The starting design was an antibody Fv against cytochrome c, modelled with both of its variable domains on the target.

Target sequence: MLAIAVALSLGAGGRTPAAPSPRDRALLERGRMLVAYGSCNDCHTPGWRESDAFPAARWMTGTAIGFRGPWGTIYPTNVRLRFQQSTESDWLHEIATRAGHPPMKWTDLRALGLDDRRAIYRFIRSLGPAGAPAPRDVPPGREPATPYYDVNPQPAG

Starting design: VH: QVQLQESGPGLVKPSETLSVTCTVSGGSISSSYVAWGWIRQPPGKGLEWIGSIFGGEFTAYNPSLKSRVTISVDTSKNQFSLKLSSVTAADTAVYYCARRAYRTDTGDVYFTIRGFEHWGQGTLVTVSS VL: DIQMTQSPSTLSASVGDSVTITCRASQSVSSDLAWYQQKPGKAPKLLIYKASSLQSGVPSRFSGSGSGTEFTLTISSLQPDDFATYYCQQYFGFLFTFGQGTKLEIK

Predicted structure:
Amino acid sequence: MLAIAVALSLGAGGRTPAAPSPRDRALLERGRMLVAYGSCNDCHTPGWRESDAFPAARWMTGTAIGFRGPWGTIYPTNVRLRFQQSTESDWLHEIATRAGHPPMKWTDLRALGLDDRRAIYRFIRSLGPAGAPAPRDVPPGREPATPYYDVNPQPAG
Amino acid sequence: QVQLQESGPGLVKPSETLSVTCTVSGGSISSSYVAWGWIRQPPGKGLEWIGSIFGGEFTAYNPSLKSRVTISVDTSKNQFSLKLSSVTAADTAVYYCARRAYRTDTGDVYFTIRGFEHWGQGTLVTVSS
Amino acid sequence: DIQMTQSPSTLSASVGDSVTITCRASQSVSSDLAWYQQKPGKAPKLLIYKASSLQSGVPSRFSGSGSGTEFTLTISSLQPDDFATYYCQQYFGFLFTFGQGTKLEIK
């Protein structure tokens, strides 16, 4: 939390941000807990599946391991980079409307109240940018160049 | 030594509201590193997750029950409660409260999300005319 | 909603046997799966979390494996205390689901 608060608003203008208010710190902690409890790191944080504990500074950079199903192969995005390029309002809209594909559970996010959805955005935004973009999704019928999990196992013939 | 104890009405009439309270001792209900859940089990049947409350503030509910369920916290009594409205005989069950926690580390916070590691003994609530 | 299907529903075995119980998810739950033991009249007891991590105080003859959609609980060298009902539970995301249970009976 403390390192996150220091990084919150270093923008192009070069101004040092004010320390977060007690309300802002509470909202960031709420977001951190929601990301942790919501299993976001399972897919969006490299190495999380092999080790179940990482410092928050390393969270949510996406991964190059795909999830292959009938829709093709999709990749957990680098949410920290995405949130540098989208607004909280964009995030709320995406949660409300996106169907997505397993294993990303957009319906779980829709089960949260609006303040919880905002808290997730603000926490991840507060971590700042890190890492590289995830690979581009691969259409159905194309072989991905990366490792992947098969999320629709086929019966043996 | 965290301990959880459910208390409930025993018997509720159809169409009324079922209310069960979990009293927590040996730990704080307000800890930001725990989640508190309600799980029920009809006699002779399996476990059904009803909902959870995290850090005393945010809730998630089983979609099949969401329209009838409220989970709330009373920090002054170190309790959390379940209310289930418009009950029928299908809501007859043993109601359990339970706690999930995860480990934090010094310096950077580490999270290991675990299952429900502490449970109350359960309280039977029967819905009958 | 993620459905969790356990098999078998009932399993008969003798003390000393090794048994395996399976749990299948209707879609990937990553490794966010727990196993519980429940004896009649008692609350469930957590055995395994994160698919394969043994909860403190649980004997090492219990083990879990799997990820994604297929998970197993293995009990090696069954003891009399192990005859109970076993439940898996996914906790991937915010909406959780238990399996229907597997009753392990003495042969």
């Amino acid at each position: 939390m403390l390192a996150i608060a220091v990084a919150l608003s270093l923008g192009a203008g070069g101004r040092t941000p004010a320390a977060p208010s007690p309300r802002d710190r509470a909202l960031l902690e709420r977001g951190r807990m929601l990301v942790a409890y919501g299993s976001c790191n399972d897919c969006h944080t490299p190495g999380w599946r092999e080790s179940d504990a990482f410092p928050a500074a390393r969270w949510m950079t996406g991964t190059a391991i795909g999830f292959r199903g009938p829709w093709g192969t999709i990749y957990p995005t680098n949410v920290r980079l995405r949130f540098q390029q989208s607004t909280e309002s964009d995030w709320l809209h995406e949660i409300a409307t996106r169907a997505g594909h397993p294993p990303m559970k957009w319906t779980d996010l829709r089960a949260l109240g609006l303040d919880d959805r905002r808290a997730i955005y603000r926490f991840i935004r507060s971590l700042g940018p890190a890492g590289a973009p995830a690979p581009r999704d691969v259409p159905p019928g194309r072989e991905p160049a990366t490792p992947y999990y098969d999320v629709n196992p086929q019966p043996a013939g | 030594q965290v301990q959880l104890q459910e208390s409930g009405p025993g018997l509720v009439k159809p169409s009324e509201t079922l209310s069960v309270t979990c009293t927590v001792s040996g730990g704080s209900i307000s800890s930001s590193y725990v989640a508190w859940g309600w799980i029920r089990q009809p006699p002779g049947k399996g476990l059904e997750w009803i909902g959870s409350i995290f850090g005393g503030e945010f809730t998630a509910y089983n979609p099949s029950l969401k329209s009838r369920v409220t989970i709330s916290v009373d920090t002054s009594k170190n309790q959390f409660s379940l209310k289930l409205s418009s009950v029928t005989a299908a809501d007859t069950a043993v109601y359990y409260c339970a706690r999930r926690a995860y480990r934090t580390d010094t310096g950077d916070v580490y999270f290991t999300i675990r299952g429900f590691e502490h449970w109350g003994q359960g309280t039977l609530v029967t819905v009958s005319s | 909603d993620i459905q969790m299907t356990q098999s078998p529903s009932t399993l008969s075995a003798s003390v000393g046997d090794s048994v395996t119980i399976t749990c299948r998810a209707s879609q990937s739950v990553s490794s966010d799966l727990a196993w519980y033991q429940q004896k009649p009249g008692k609350a469930p007891k957590l055995l395994i979390y994160k698919a394969s991590s043994l909860q403190s105080g649980v004997p090492s003859r219990f083990s879990g494996s799997g990820s994604g959609t297929e998970f197993t609980l293995t009990i090696s060298s069954l003891q009399p205390d192990d005859f109970a009902t076993y439940y898996c539970q996914q906790y991937f995301g915010f909406l959780f689901t238990f399996g229907q249970g597997t009753k392990l009976e003495i042969k």

Numbering runs sequentially along each chain, not by an antibody scheme. All structures and outcomes here are computed predictions, and none was measured at the bench.

The heavy-chain loops gathered around target Y37 and its helix, with CDR-H3 reaching across to target W48 and the D52 to P55 loop. Light-chain CDR-L3 lay along target S39, K105 and D108, while CDR-L1 faced target D42. A script chose the mutations, and each round was built on and compared with the best design so far.

Round 1 made light-chain D32K. The aspartate had hydrogen-bonded to target S39 and sat close to target D42. The mutation was predicted to be beneficial and was kept. The lysine still touched S39 and formed a salt bridge with D42, while light-chain K50 gained one with target D52. Turning a repulsion between two acids into an attraction probably outweighed the loss of the hydrogen bond.

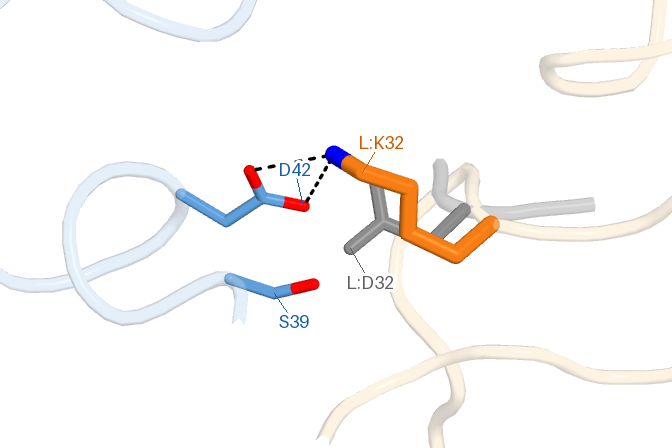
Light-chain D32K with target S39 and D42, showing the old side chain in gray, the new one in orange and target residues in blue, as in all the close-ups. Each close-up shows one of several predicted models, with close polar atoms joined by dashes; a bond that most other predictions lack is treated as absent in the text.

Round 2 combined light-chain S30I and S31Y. S30 had hydrogen-bonded to target D42, which S31 only grazed. The pair scored above the best design so far, and both were carried forward. I30 nestled against target D42, C43, F67 and P103, while Y31 hydrogen-bonded to D42 and leaned on target R49. The larger side chains seem to have covered surface the serines could not reach while keeping a polar partner for D42, though this round could not divide the credit.

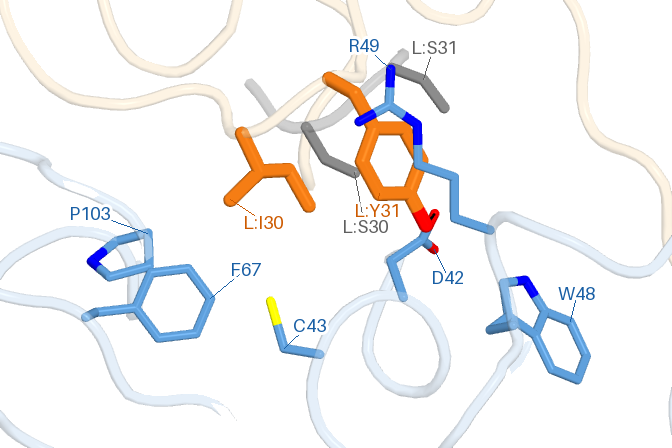
Light-chain S30I and S31Y with target D42, C43, R49, F67 and P103.

Round 3 brought heavy-chain F54V and T112I together with light-chain L95F. The old residues had touched, respectively, target Y37, D52, and D108 with A111, and L95 also made backbone hydrogen bonds to target K105 and D108. This variant outperformed the best design so far in silico and replaced it. V54 met target M33 as well as Y37, I112 had no lasting contact, and F95 lay against D108 and A111 without those hydrogen bonds. A better nonpolar fit is possible, but the contacts offer no clear explanation and single out no mutation.

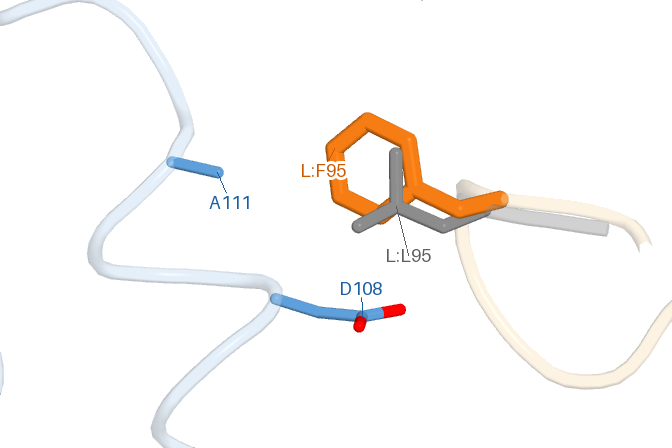
Light-chain L95F with target D108 and A111.

Round 4 tested light-chain F94L. The phenylalanine had rested among target L34, Y37, G38 and L112, with a backbone hydrogen bond to target D108. The change was computed to be unfavorable and was dropped. Leucine kept that bond and touched Y37, D108 and L112, but no longer reached L34 or G38. This largely hydrophobic hollow apparently needs the breadth of a ring to fill it.

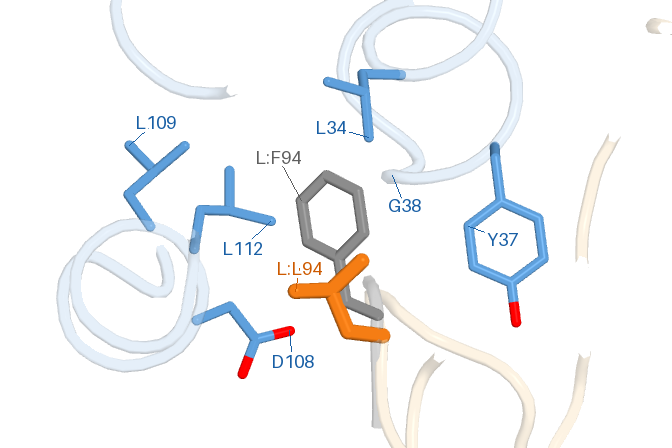
Light-chain F94L with target L34, Y37, G38, D108 and L112.

Round 5 paired heavy-chain V109R with light-chain F96L. V109 had only brushed target R32 and A53 to P55, while F96 sat against target Y37. The result was predicted to be neutral, so neither was kept. R109 lay against target F54, and L96 lost touch with the target. Either both changes mattered little, or a gain offset a loss.

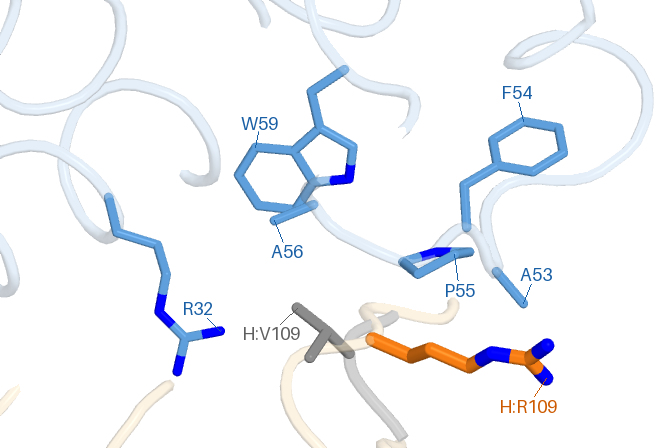
Heavy-chain V109R with target R32, A53, F54 and P55.

Round 6 introduced heavy-chain E57W and light-chain G93K. E57 had formed a salt bridge with target R30, and G93 a backbone hydrogen bond with target S39. The variant scored below the best design so far and was set aside. W57 lay on target R30 and M33. K93 kept the S39 bond, hydrogen-bonded to the target P103 backbone and formed a salt bridge with target D108. However, light-chain F92 and I2 both lost hold of target K105. The lysine may have crowded K105 away, although losing the R30 salt bridge could also have contributed.

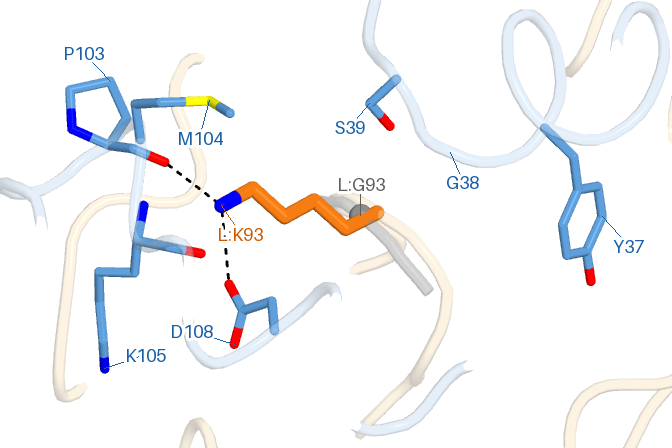
Light-chain G93K with target S39, P103, K105 and D108.

In round 7, the mutations were heavy-chain S52T and Y110V. S52 had skimmed target Y37, and Y110 had rested on target D52 and A53. The design scored about level with the best design so far, which stayed in place. T52 remained marginal, while V110 touched target A36 and W59 instead. Trading one small patch for another may explain the tolerance.

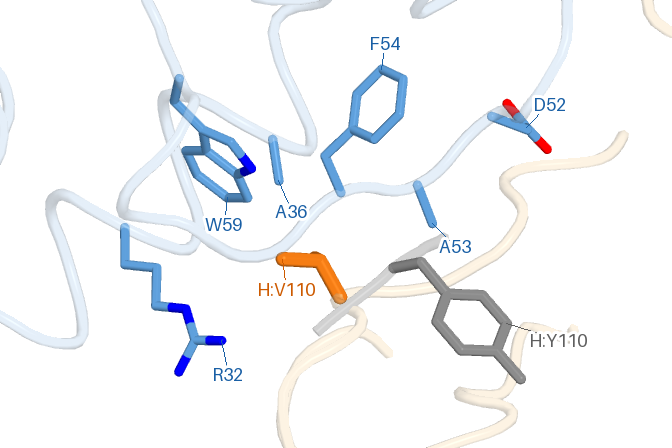
Heavy-chain Y110V with target A36, D52, A53 and W59.

Round 8 made heavy-chain Y33V and light-chain Y31W. Y33 had only slight contact with target R32, whereas Y31 hydrogen-bonded to target D42 and lay against target R49. The pair was computed to make little difference and was not adopted. V33 had no steady partner. W31 preserved the tyrosine's interactions and extended to target F67, Y149 and V151, while light-chain S28 lost V151 and light-chain I30 lost target C43. Tryptophan also offers a large ring with a hydrogen-bond donor, so it plausibly did the same job, with its extra reach offset by its neighbors' losses.

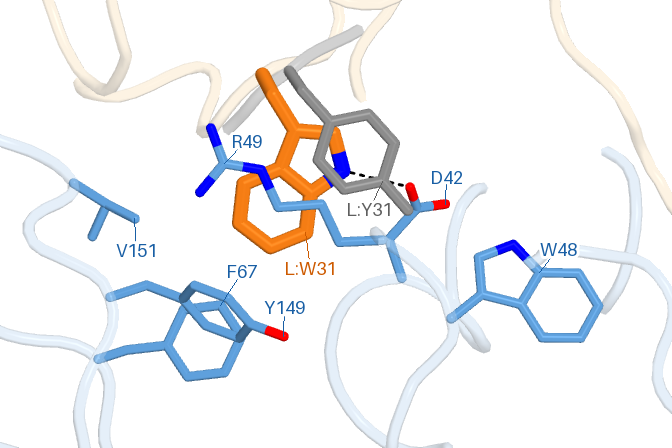
Light-chain Y31W with target D42, R49, F67, Y149 and V151.

Round 9 coupled heavy-chain F111R with light-chain G93H. F111 had touched target A36 and W48, and G93 had its backbone bond to target S39. The combination was predicted to be deleterious and was discarded. R111 stayed on W48 and gained a salt bridge and a hydrogen bond with target D52. H93 touched target K105 and D108 but lost the S39 bond, and light-chain F92 again let go of K105. That repeat casts suspicion on a side chain at light-chain 93, without clearing the arginine.

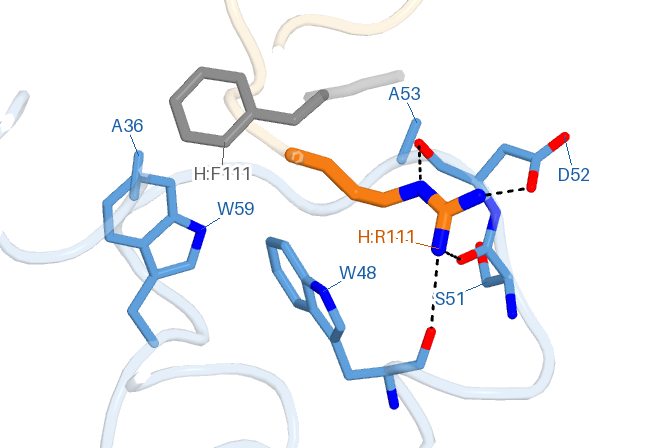
Heavy-chain F111R with target A36, W48 and D52.

Round 10 tried light-chain K50R and Y91R. K50 had hydrogen-bonded to the backbone of target R49, and Y91 had been at the fringe of target S39. The variant underperformed in silico and was left behind. Both arginines made much the same contacts as the residues they replaced, and light-chain I30 lost target C43. Such small changes do not really explain the outcome.

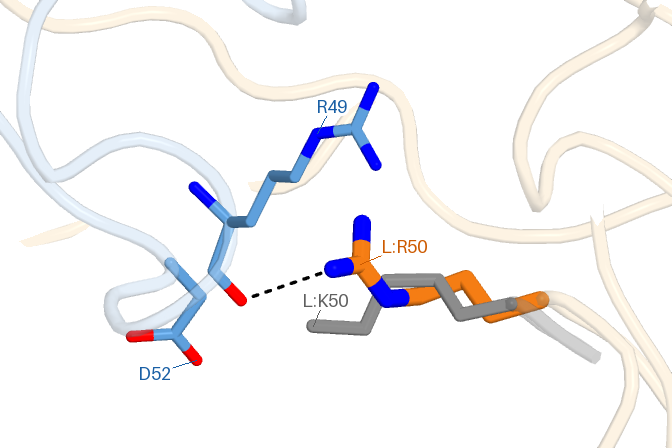
Light-chain K50R with target R49 and D52.

Round 11 consisted of heavy-chain S52Y and R103E. S52 had lain just within reach of target Y37, and R103 had no consistent target contact. The prediction was neutral, and the best design so far was retained. Y52 still only grazed Y37 and E103 found no partner, though heavy-chain Y33 and A35 gained backbone hydrogen bonds to Y37. Both mutated positions were probably too peripheral to matter much.

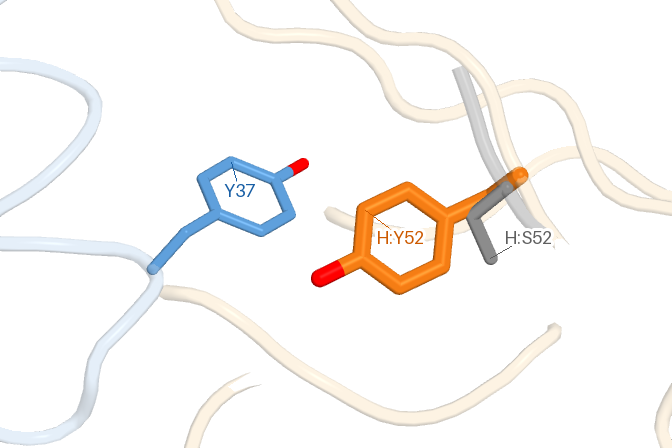
Heavy-chain S52Y with target Y37.

Round 12 made light-chain Y31H, replacing the tyrosine that touched target R49 and hydrogen-bonded to target D42. It was computed to be unfavorable, so tyrosine stayed. Histidine kept the R49 contact but lost D42 altogether. Its shorter side chain presumably could not span both residues as tyrosine and tryptophan did. With no accompanying mutation, this is direct evidence that the position matters in the model.

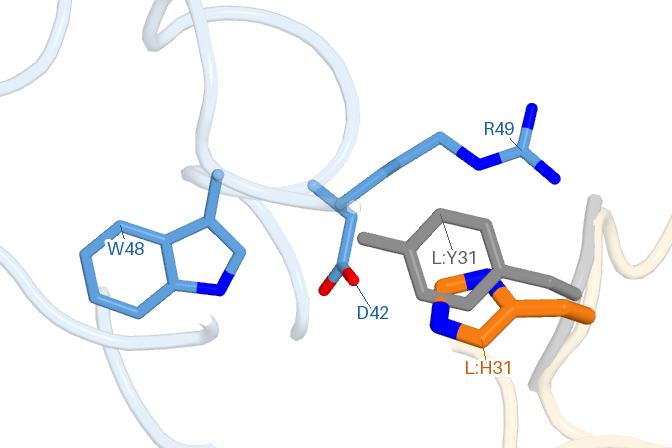
Light-chain Y31H with target D42 and R49.

Round 13 combined heavy-chain V54A and E57V. V54 had touched target M33 and Y37, and E57 had its salt bridge with target R30. The variant scored on a par with the best design so far and was not carried forward. A54 kept only Y37, V57 hardly reached R30, and heavy-chain A35 gained contact with Y37. The R30 salt bridge thus looked dispensable, which makes G93K the likelier source of the decline in round 6.

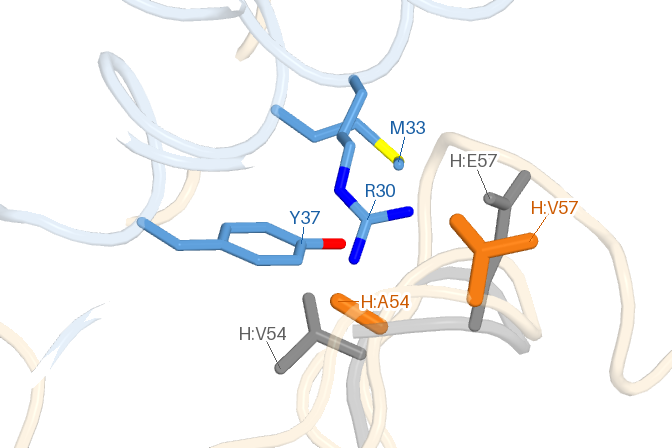
Heavy-chain V54A and E57V with target R30, M33 and Y37.

Round 14 tested heavy-chain F111D, removing the ring that lay against target A36 and W48. This was predicted to be neutral, and the phenylalanine was retained. The aspartate still touched W48 but not A36. Tolerance of so drastic a swap suggests that the ring contributed little, and that merely losing it was not what hurt in round 9.

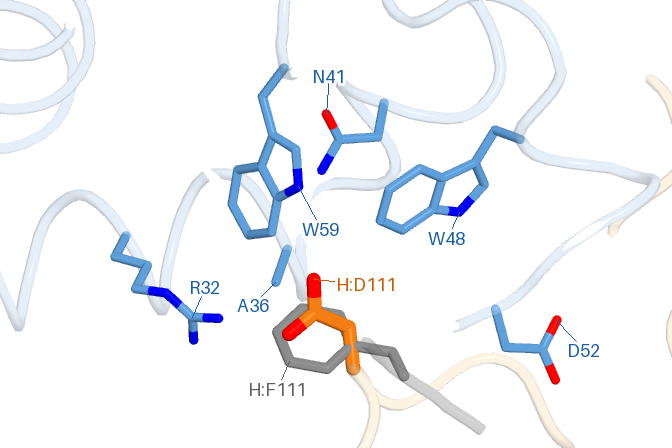
Heavy-chain F111D with target A36 and W48.

Round 15 restored two starting residues through heavy-chain V54F and light-chain I30S. V54 had contacted target M33 and Y37, and I30 target D42, C43, F67 and P103. The design scored below the best design so far, so both reversions were rejected. F54 touched the same residues as valine. S30 hydrogen-bonded to D42 but gave up the rest of its patch, and light-chain Y31 lost its own bond to D42. The contacts point toward the loss of isoleucine, although it was not tested alone.

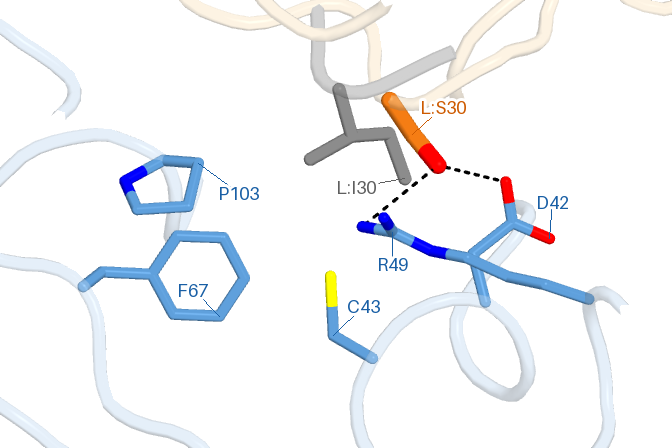
Light-chain I30S with target D42, C43, F67 and P103.

Round 16 made light-chain Q27V and G93L. Q27 had rested on target P102, and G93 had bonded through its backbone to target S39. The pair underperformed in silico and was dropped. V27 kept P102, and L93 kept the S39 bond while touching target K105 and D108. Once more light-chain F92 lost K105, and light-chain F94 also lost target L34. Basic, aromatic and aliphatic replacements for this glycine had all coincided with the same disruption at K105, suggesting a lack of room, though each came with a second mutation.

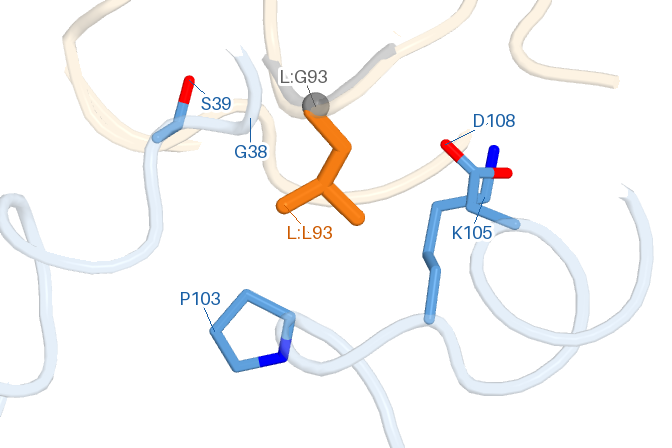
Light-chain G93L with target S39, K105 and D108.

Round 17 joined light-chain Y31D and F96I. Y31 had bridged target D42 and R49, and F96 had touched target Y37. The variant was predicted to be deleterious and was not kept. D31 lost the tyrosine's contacts and put a negative charge beside D42, while I96 had no stable contact. Since F96L had been tolerated in round 5, the aspartate is the likelier cause, recreating the kind of repulsion removed in round 1.

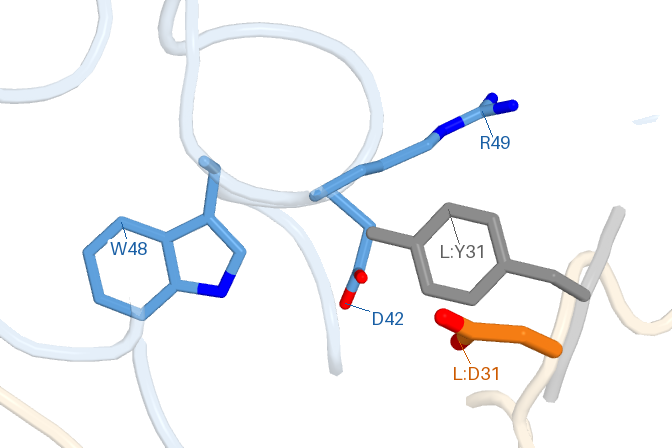
Light-chain Y31D with target D42 and R49.

The best design overall was the one from round 3, carrying heavy-chain F54V and T112I and light-chain S30I, S31Y, D32K and L95F. It scored far above the start and its interface was predicted with confidence, though whether it really binds is unknown.

Final design: VH: QVQLQESGPGLVKPSETLSVTCTVSGGSISSSYVAWGWIRQPPGKGLEWIGSIVGGEFTAYNPSLKSRVTISVDTSKNQFSLKLSSVTAADTAVYYCARRAYRTDTGDVYFIIRGFEHWGQGTLVTVSS VL: DIQMTQSPSTLSASVGDSVTITCRASQSVIYKLAWYQQKPGKAPKLLIYKASSLQSGVPSRFSGSGSGTEFTLTISSLQPDDFATYYCQQYFGFFFTFGQGTKLEIK

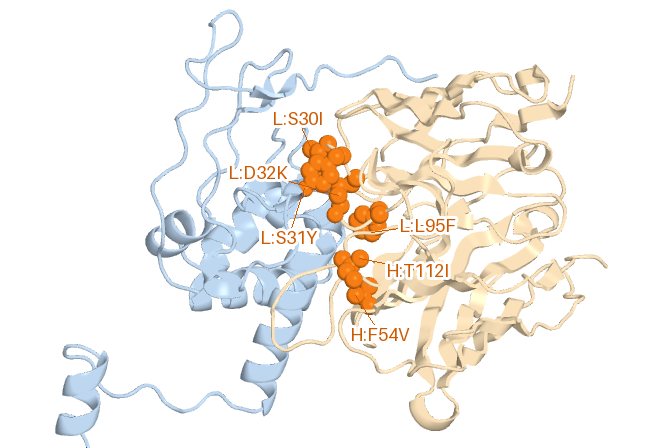
The whole final complex, with the target in pale blue, the binder in pale orange and the side chains that differ from the start as orange spheres.

For this target, the predictions favor an interface carried mainly by light-chain CDR-L1 and CDR-L3. Around target D42, they favor a lysine at light-chain 32 and a large aromatic hydrogen-bond donor at light-chain 31 that also reaches target R49. Beside these, a hydrophobic residue such as isoleucine at light-chain 30 appears to suit target C43, F67 and P103. In CDR-L3, they favor phenylalanine at 94 to fill the hollow of target L34, Y37, G38 and L112, and glycine at 93, which seems to let F92 hold target K105. The heavy chain covers target M33 and Y37, but the positions varied there were mostly forgiving.

The things to avoid are acidic residues next to target D42, smaller side chains at light-chain 30, 31 or 94, bulk at light-chain 93 and the double arginine at light-chain 50 and 91. A new salt bridge was not enough on its own: the one that came with a predicted gain also removed a repulsion, while those added at light-chain 93 and heavy-chain 111 came in variants that lost existing contacts and scored lower.